The target is a cellulose binding domain-containing protein from unclassified Agarivorans.

Target sequence: PRARRRSSHTPVDRVDTVDPVDPVDPVDPVDPVDPVDPATDPLIGCTVKRIDNWTGGFVAYVEVNNQGKQASKNWQVQVDFALPVAVNNSWNADFESAATSITANNKSYNGVIAANGVTEFGFQGTYDANQSFVKPSCSVK

Starting minibinder: QEREERERERAARREMMEQYRNFRRQARNILRQARGSKNPEVRRQLIRIPIEMQRFMRRLLAELQ

Predicted structure:
């Protein structure tokens, strides 16, 4: 049974601009080392689908999507807050945190996101009650 | 090759079961936190969390068969 939903969100833009003239004969072939190609690779994006906050606390629901034509094998995303936060409870991802940045890695059961599919994770945390909460942003690592 | 794929699937299923149990524990902790809160708005927001989490749990259960 297919429980996948189609999702079409703009991925994080990787800018491979301003390529200086490669002075030496490149040993690398013309093929890029890390291509972003929806025809052959997954194209992972993420969105803070919903966040509810109250004085000193919040809960975030994050959607991870694959806009590529190939299934992913794993994913890693980063949720950035404008102020330090602490994570109290989390589900469907393994978390690494540093002050304002939360890195979420897939579990062994949800790293495969089918083409045009989605998966979701969430976490509940705290922040300094004297500070104003600002909605965080999500980017793919 | 086929044997390695089956073993990987079994490991993923075991982790999924563990996450389901962990999810129930975390939902229970959040509800306990809500019962202890004197602020009605905080309590209301905390109670919503297990409701939203239940959607994920149902999806996990469907995957486990």
């Amino acid at each position: 049974p297919r429980a996948r939903r189609r999702s079409s969100h703009t991925p994080v833009d990787r800018v491979d601009t301003v390529d200086p003239v490669d002075p030496v004969d490149p040993v690398d072939p013309v093929d890029p080392v890390d291509p972003v190609d929806p025809a052959t690779d997954p194209l992972i994006g993420c969105t803070v689908k919903r966040i509810d906050n109250w004085t000193g606390g919040f809960v975030a629901y994050v959607e991870v999507n694959n806009q590529g034509k190939q299934a992913s094998k794993n994913w890693q995303v980063q949720v950035d807050f404008a102020l330090p936060v602490a994570v109290n409870n989390s589900w469907n991802a393994d978390f690494e945190s540093a002050a304002t940045s939360i890195t979420a890695n897939n579990k062994s059961y949800n790293g495969v996101i089918a083409a045009n599919g989605v998966t979701e994770f969430g976490f509940q945390g705290t922040y300094d009650a004297n500070q104003s909460f600002v909605k965080p942003s999500c980017s793919v690592k | 090759q086929e044997r390695e794929e089956r073993e990987r699937e079994r490991a993923a299923r075991r982790e999924m079961m563990e996450q389901y149990r962990n999810f129930r524990r975390q939902a229970r902790n959040i509800l306990r936190q809500a019962r202890g809160s004197k602020n009605p708005e905080v309590r209301r927001q905390l109670i919503r969390i297990p409701i939203e989490m239940q959607r994920f749990m149902r999806r996990l259960l469907a995957e486990l068969q």

Every structure and binding outcome here comes from prediction rather than measurement.

Round 1 makes three swaps in the starting binder, the first template: Q19K, Q33L and L60S. On helix 1, Q19 rests against target W91 and Y109, and Q33 has no lasting partner. L60, on helix 2, also meets Y109. Adding these swaps should make binding weaker. The variant cannot be placed reliably, so no single cause emerges, and the template stays.

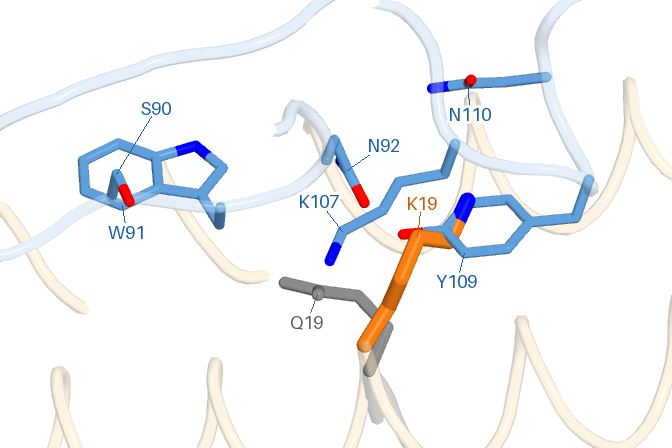
Q19K overlaid on the earlier pose near target W91, K107 and Y109, with the old side chain gray, the new one orange and target residues blue. Only one of the repeated predictions is pictured each time, with dashes for its possible hydrogen bonds; the description keeps to bonds found in a majority of the models.

Round 2 tries A11E on helix 1, where the alanine grazes target S108. On this prediction, binding would be about the same. E11 leans more fully on S108, apparently to little effect, and is not kept.

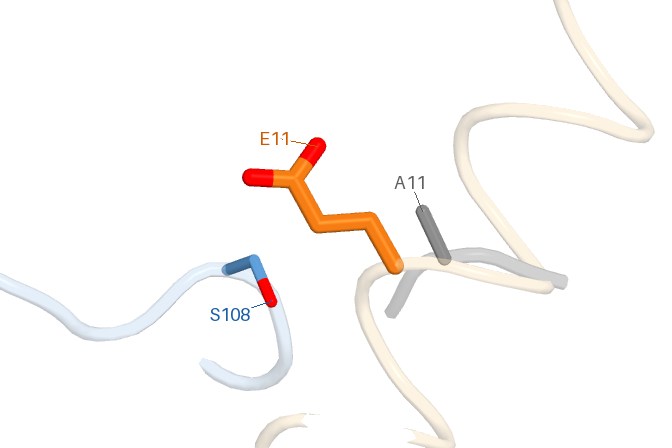
A11E beside target S108.

Round 3 pairs Q19E with N22K on helix 1. Q19 touches target W91 and Y109, while N22 skims target S90. With both swaps, binding is expected to increase, and the variant becomes the template. E19 keeps its aromatic neighbors, forms a salt bridge with target K107 and hydrogen-bonds to the target backbone at N92, as K22 does at S90. These polar links may outweigh the bridge from binder E52 to target R50, lost as the pose shifts, though neither swap can be credited alone.

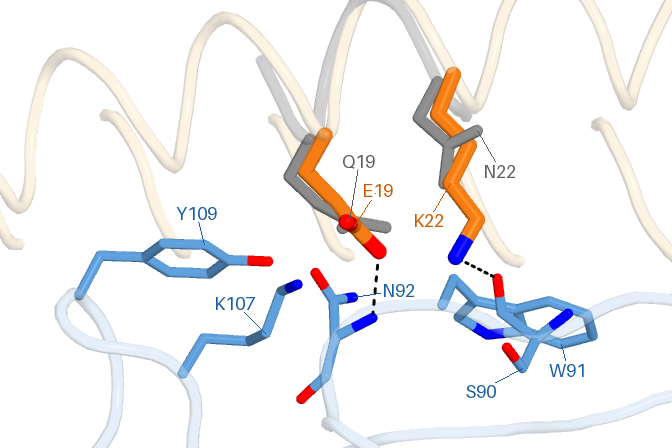
Q19E and N22K with target S90, W91, N92, K107 and Y109.

Round 4 makes V42K on helix 2, where the valine lies against target W54. The variant looks like a better binder in the model and is carried forward. K42 still meets W54, and its long, positively charged side chain may suit the electron-rich ring better.

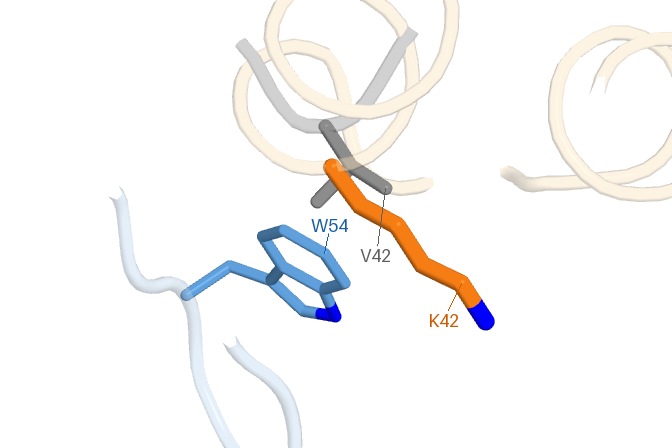
V42K beside target W54.

Round 5 tries R48W on helix 2, where the arginine presses against the like-charged target R50. If you make this swap, predicted binding goes down, so R48 stays. W48 only brushes target Y61, suggesting that the lost packing outweighs any relief from repulsion.

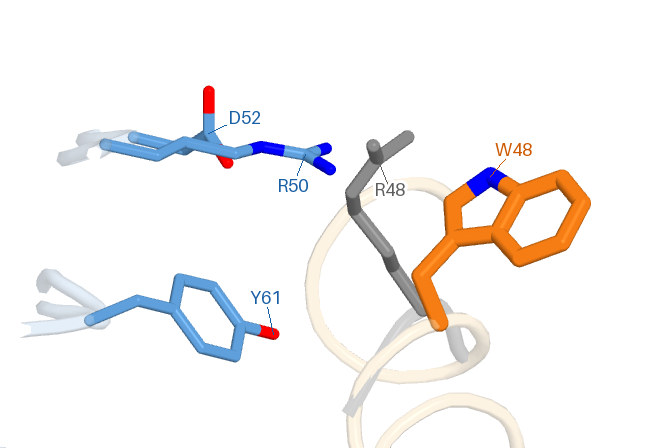
R48W near target R50, D52 and Y61.

Round 6 combines E19R and E52N. E19 engages target N92, K107 and Y109, while E52, on helix 2, rests on target Y61. Adding the pair should make binding much weaker, and it is dropped. No dependable pose emerges. Arginine could repel target K107, but its effect is not isolated.

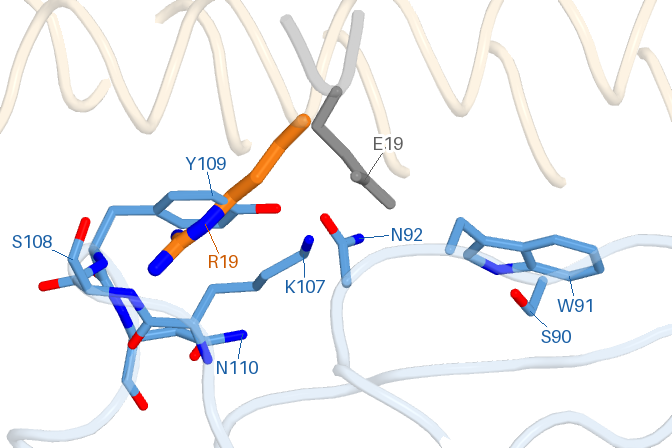
E19R overlaid on the earlier pose near target N92, K107 and Y109.

Round 7 tries E15K and N39R. E15, on helix 1, bridges to target K107, hydrogen-bonds to S108 and touches Y109. The binder's loop residue N39 grazes target W54 and T55. On this prediction, the swaps would make binding far weaker, so the template holds. R39 gains a hydrogen bond to T55, but K15 hardly reaches S108, and binder E19 and K22 lose their bonds to the target backbone. The charge reversal probably unsettles this polar network.

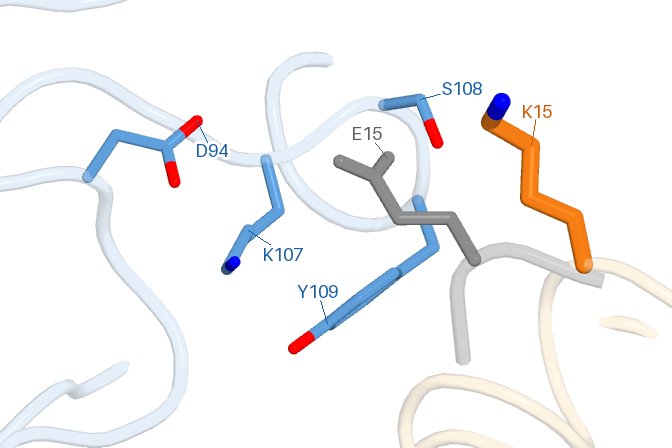
E15K near target D94, K107, S108 and Y109.

Round 8 makes E41K on helix 2, where the glutamate just reaches target N53 and W54. With this swap, binding is expected to increase, giving a new template. Binder K41 and Q45 now hydrogen-bond to the backbone of N53, binder R48 bridges to target D52, and binder F56 meets target T119. Lysine can donate a hydrogen bond where glutamate cannot, which may help seat the helix.

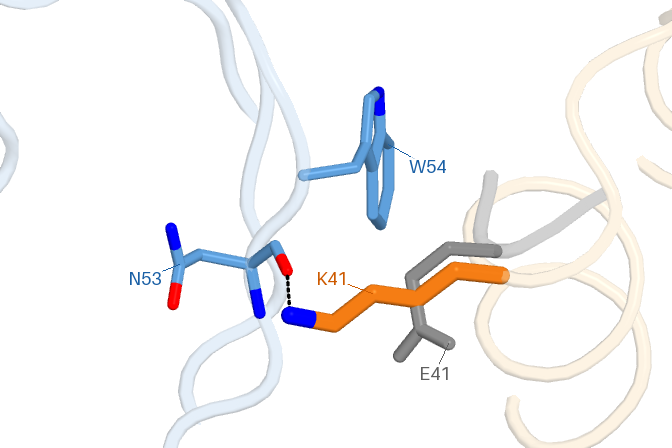
E41K with target N53 and W54.

Round 9 tries M16A on helix 1, where the methionine lies against target Y109. The modelled variant looks neither better nor worse than the template, which stays. Alanine still touches Y109, so a long side chain seems unnecessary here.

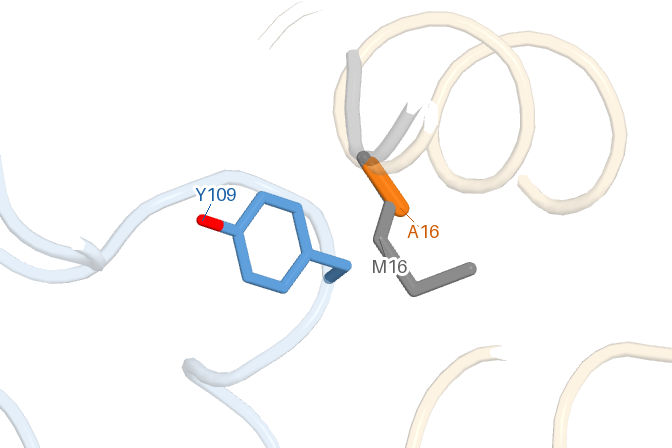
M16A beside target Y109.

Round 10 combines E15Q, E19D and I49K. Both glutamates bridge to target K107, and I49, on helix 2, nestles among target V59, W91 and Q124. If you make these swaps, predicted binding falls sharply, and none is kept. The variant has no trustworthy pose. Neutralizing one acid, shortening the other and putting a charge into a largely nonpolar patch could each contribute.

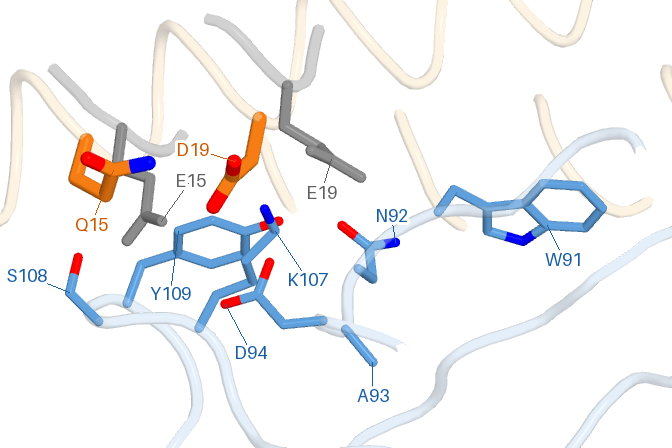
E19D and E15Q overlaid on the earlier pose near target N92, K107, S108 and Y109.

Round 11 tries I49T, at the same contact with target V59, W91 and Q124. Adding it should make binding weaker, so isoleucine stays. T49 keeps V59 and W91 and hydrogen-bonds to target Y61, but loses Q124. The new bond apparently cannot replace the larger nonpolar surface.

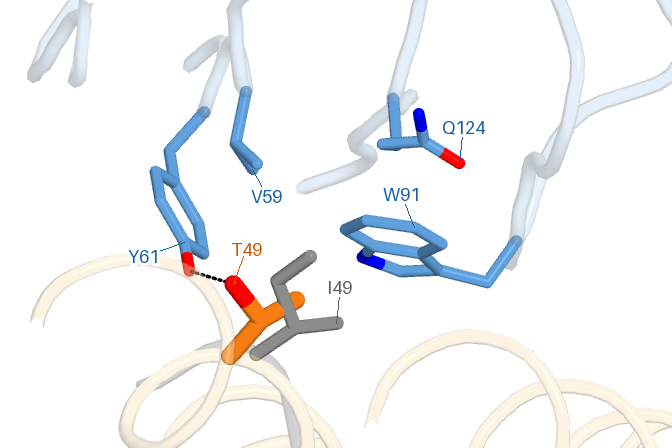
I49T among target V59, Y61, W91 and Q124.

Round 12 makes Q26E, L46T and F56Y. Q26, on helix 1, touches target N89 and bonds to the backbone of S90. On helix 2, L46 meets target W54, and F56 meets target N92, T119 and E120. On this prediction, binding would be far weaker, and the set is discarded. Y56 hydrogen-bonds to T119 and E120, but E26 and T46 scarcely reach their partners. Losing leucine's cover of W54 is one plausible cost, and the new charge at position 26 is another.

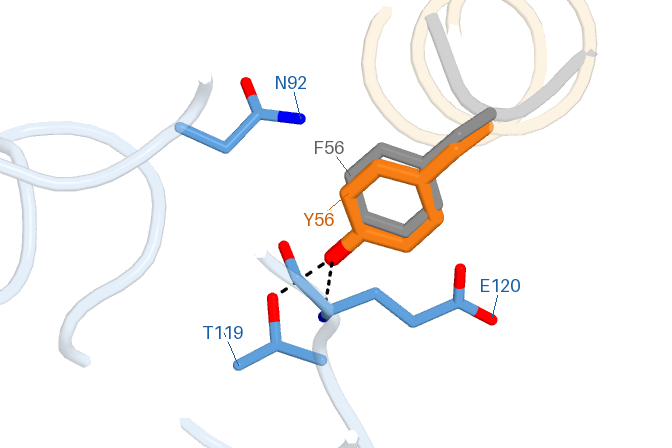
F56Y with target N92, T119 and E120.

Round 13 tries Q26M, replacing the glutamine that contacts target N89 and S90. Binding is expected to stay level with the template, which is retained. M26 keeps N89 and exchanges the backbone hydrogen bond for contact with target W91, seemingly an even trade.

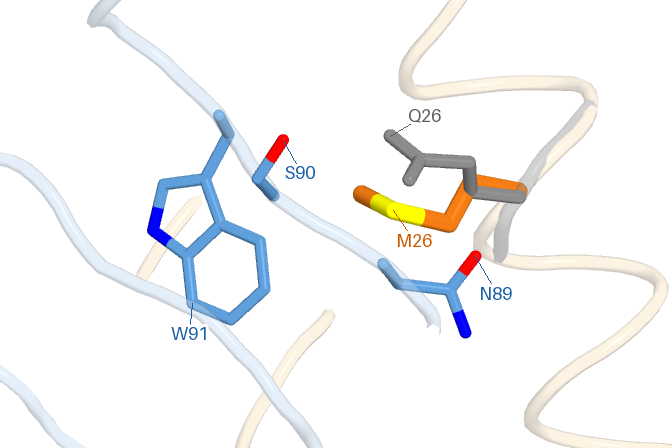
Q26M near target N89, S90 and W91, with the old binder overlaid on the new pose.

Round 14 combines E15I, Q26L and K42R. On the target, E15 engages K107, S108 and Y109, Q26 meets N89 and S90, and K42 meets W54. The variant looks like a worse binder in the model and is set aside. L26 and R42 still touch N89 and W54, but I15 merely skims S108, and binder E19 loses its bond to target N92. As in round 7, removing E15 is the likeliest cause.

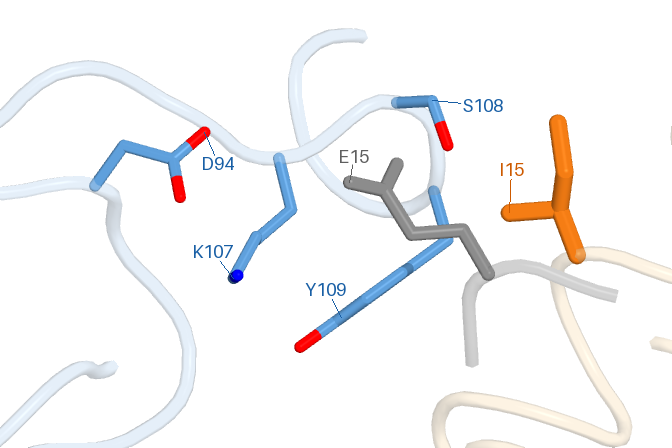
E15I near target D94, K107, S108 and Y109.

Round 15 pairs E4S with I49T. E4, on helix 1, has no regular partner, while I49 contacts target V59, W91 and Q124. If you make both swaps, predicted binding drops steeply, leaving the template unchanged. S4 stays unengaged, and T49 again trades Q124 for a bond to target Y61. The contacts do not explain why this fares worse than I49T alone.

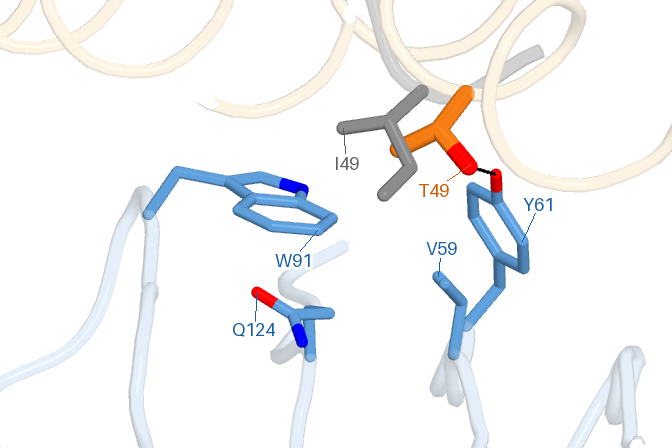
I49T with target V59, Y61, W91 and Q124.

Round 16 tries F56W, where the phenylalanine rests on target N92, T119 and E120. Adding it should leave binding about the same, and it is not kept. W56 retains N92 and E120 but not T119, so the larger ring seems to offer nothing extra.

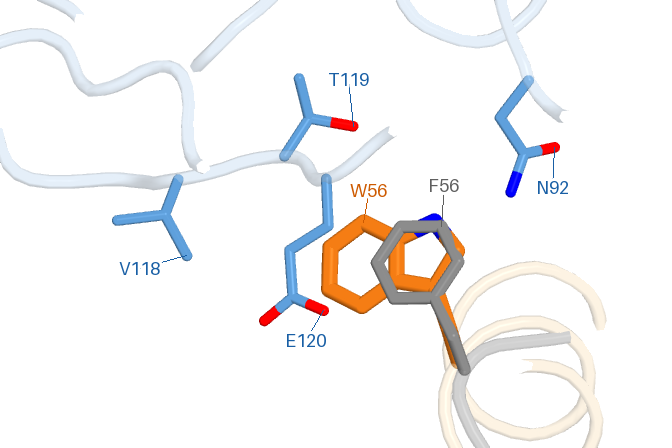
F56W near target N92, V118, T119 and E120.

Round 17 pairs E19M with E52N. E19 contacts target W91, N92, K107 and Y109, and E52 touches target Y61. On this prediction, the pair would make binding weaker, so both glutamates stay. N52 gains a hydrogen bond to Y61. M19 keeps the aromatic contacts but loses the salt bridge and backbone bond, which probably matters more.

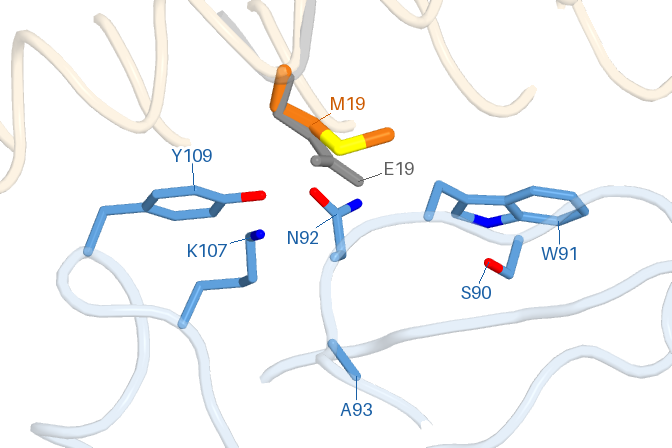
E19M near target W91, N92, K107 and Y109.

Round 18 combines Q26M, M53L and F56L. Q26 meets target N89 and S90, M53 on helix 2 lies against target W91, and F56 covers target N92, T119 and E120. With all three swaps, binding is expected to increase, and they are kept. M26, L53 and L56 all touch W91, joined by binder F23, while binder E19 gains a hydrogen bond to target Y109. A snugger nonpolar shell around W91 is the likely reason. Q26M alone is neutral, so the gain appears to need one or both leucines.

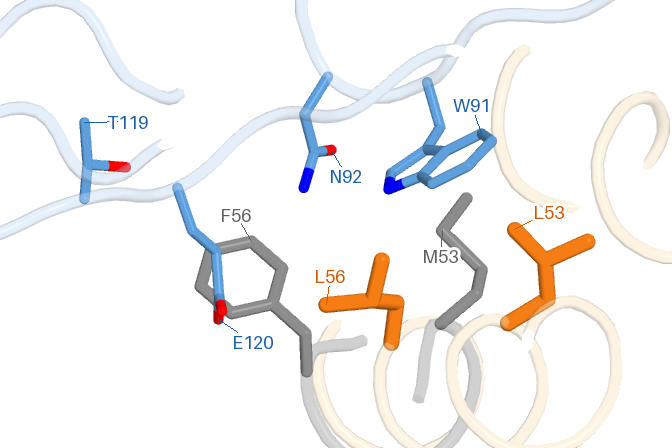
F56L and M53L with target W91, N92, T119 and E120.

The best design is that of round 18, carrying Q19E, N22K, Q26M, E41K, V42K, M53L and F56L. It is predicted to bind far better than the start, with a confidently modelled interface.

Final sequence: QEREERERERAARREMMEEYRKFRRMARNILRQARGSKNPKKRRQLIRIPIELQRLMRRLLAELQ

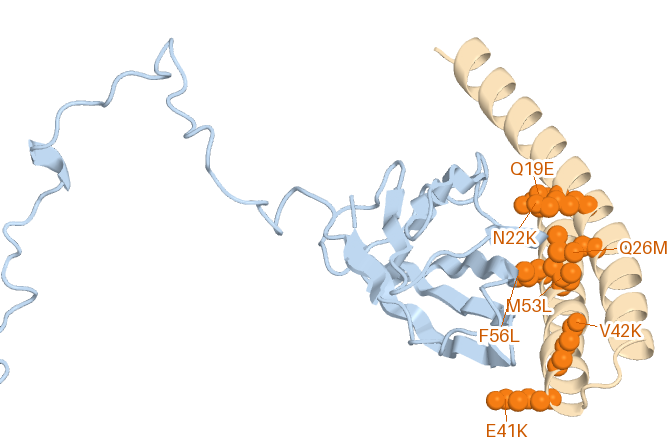
The final complex, with the target pale blue, the binder pale orange and side chains that differ from the start as orange spheres.

The predictions favor a nonpolar center around target W91, built from binder F23, M26, I49, L53 and L56. On one flank, they favor glutamates at binder positions 15 and 19, which share target K107 and hydrogen-bond nearby, with K22 reaching the target backbone at S90. On the other, they favor lysines at binder positions 41 and 42 for target N53 and W54, with L46 against W54 and R48 paired with target D52.

Binder positions 11 and 16 tolerate the swaps tried, and a larger ring at 56 brings no predicted gain. The changes to avoid are replacing E15 or E19, putting a polar residue at 49, and putting tryptophan at 48, since every variant with one of them is predicted to bind more weakly, even when it gains other hydrogen bonds.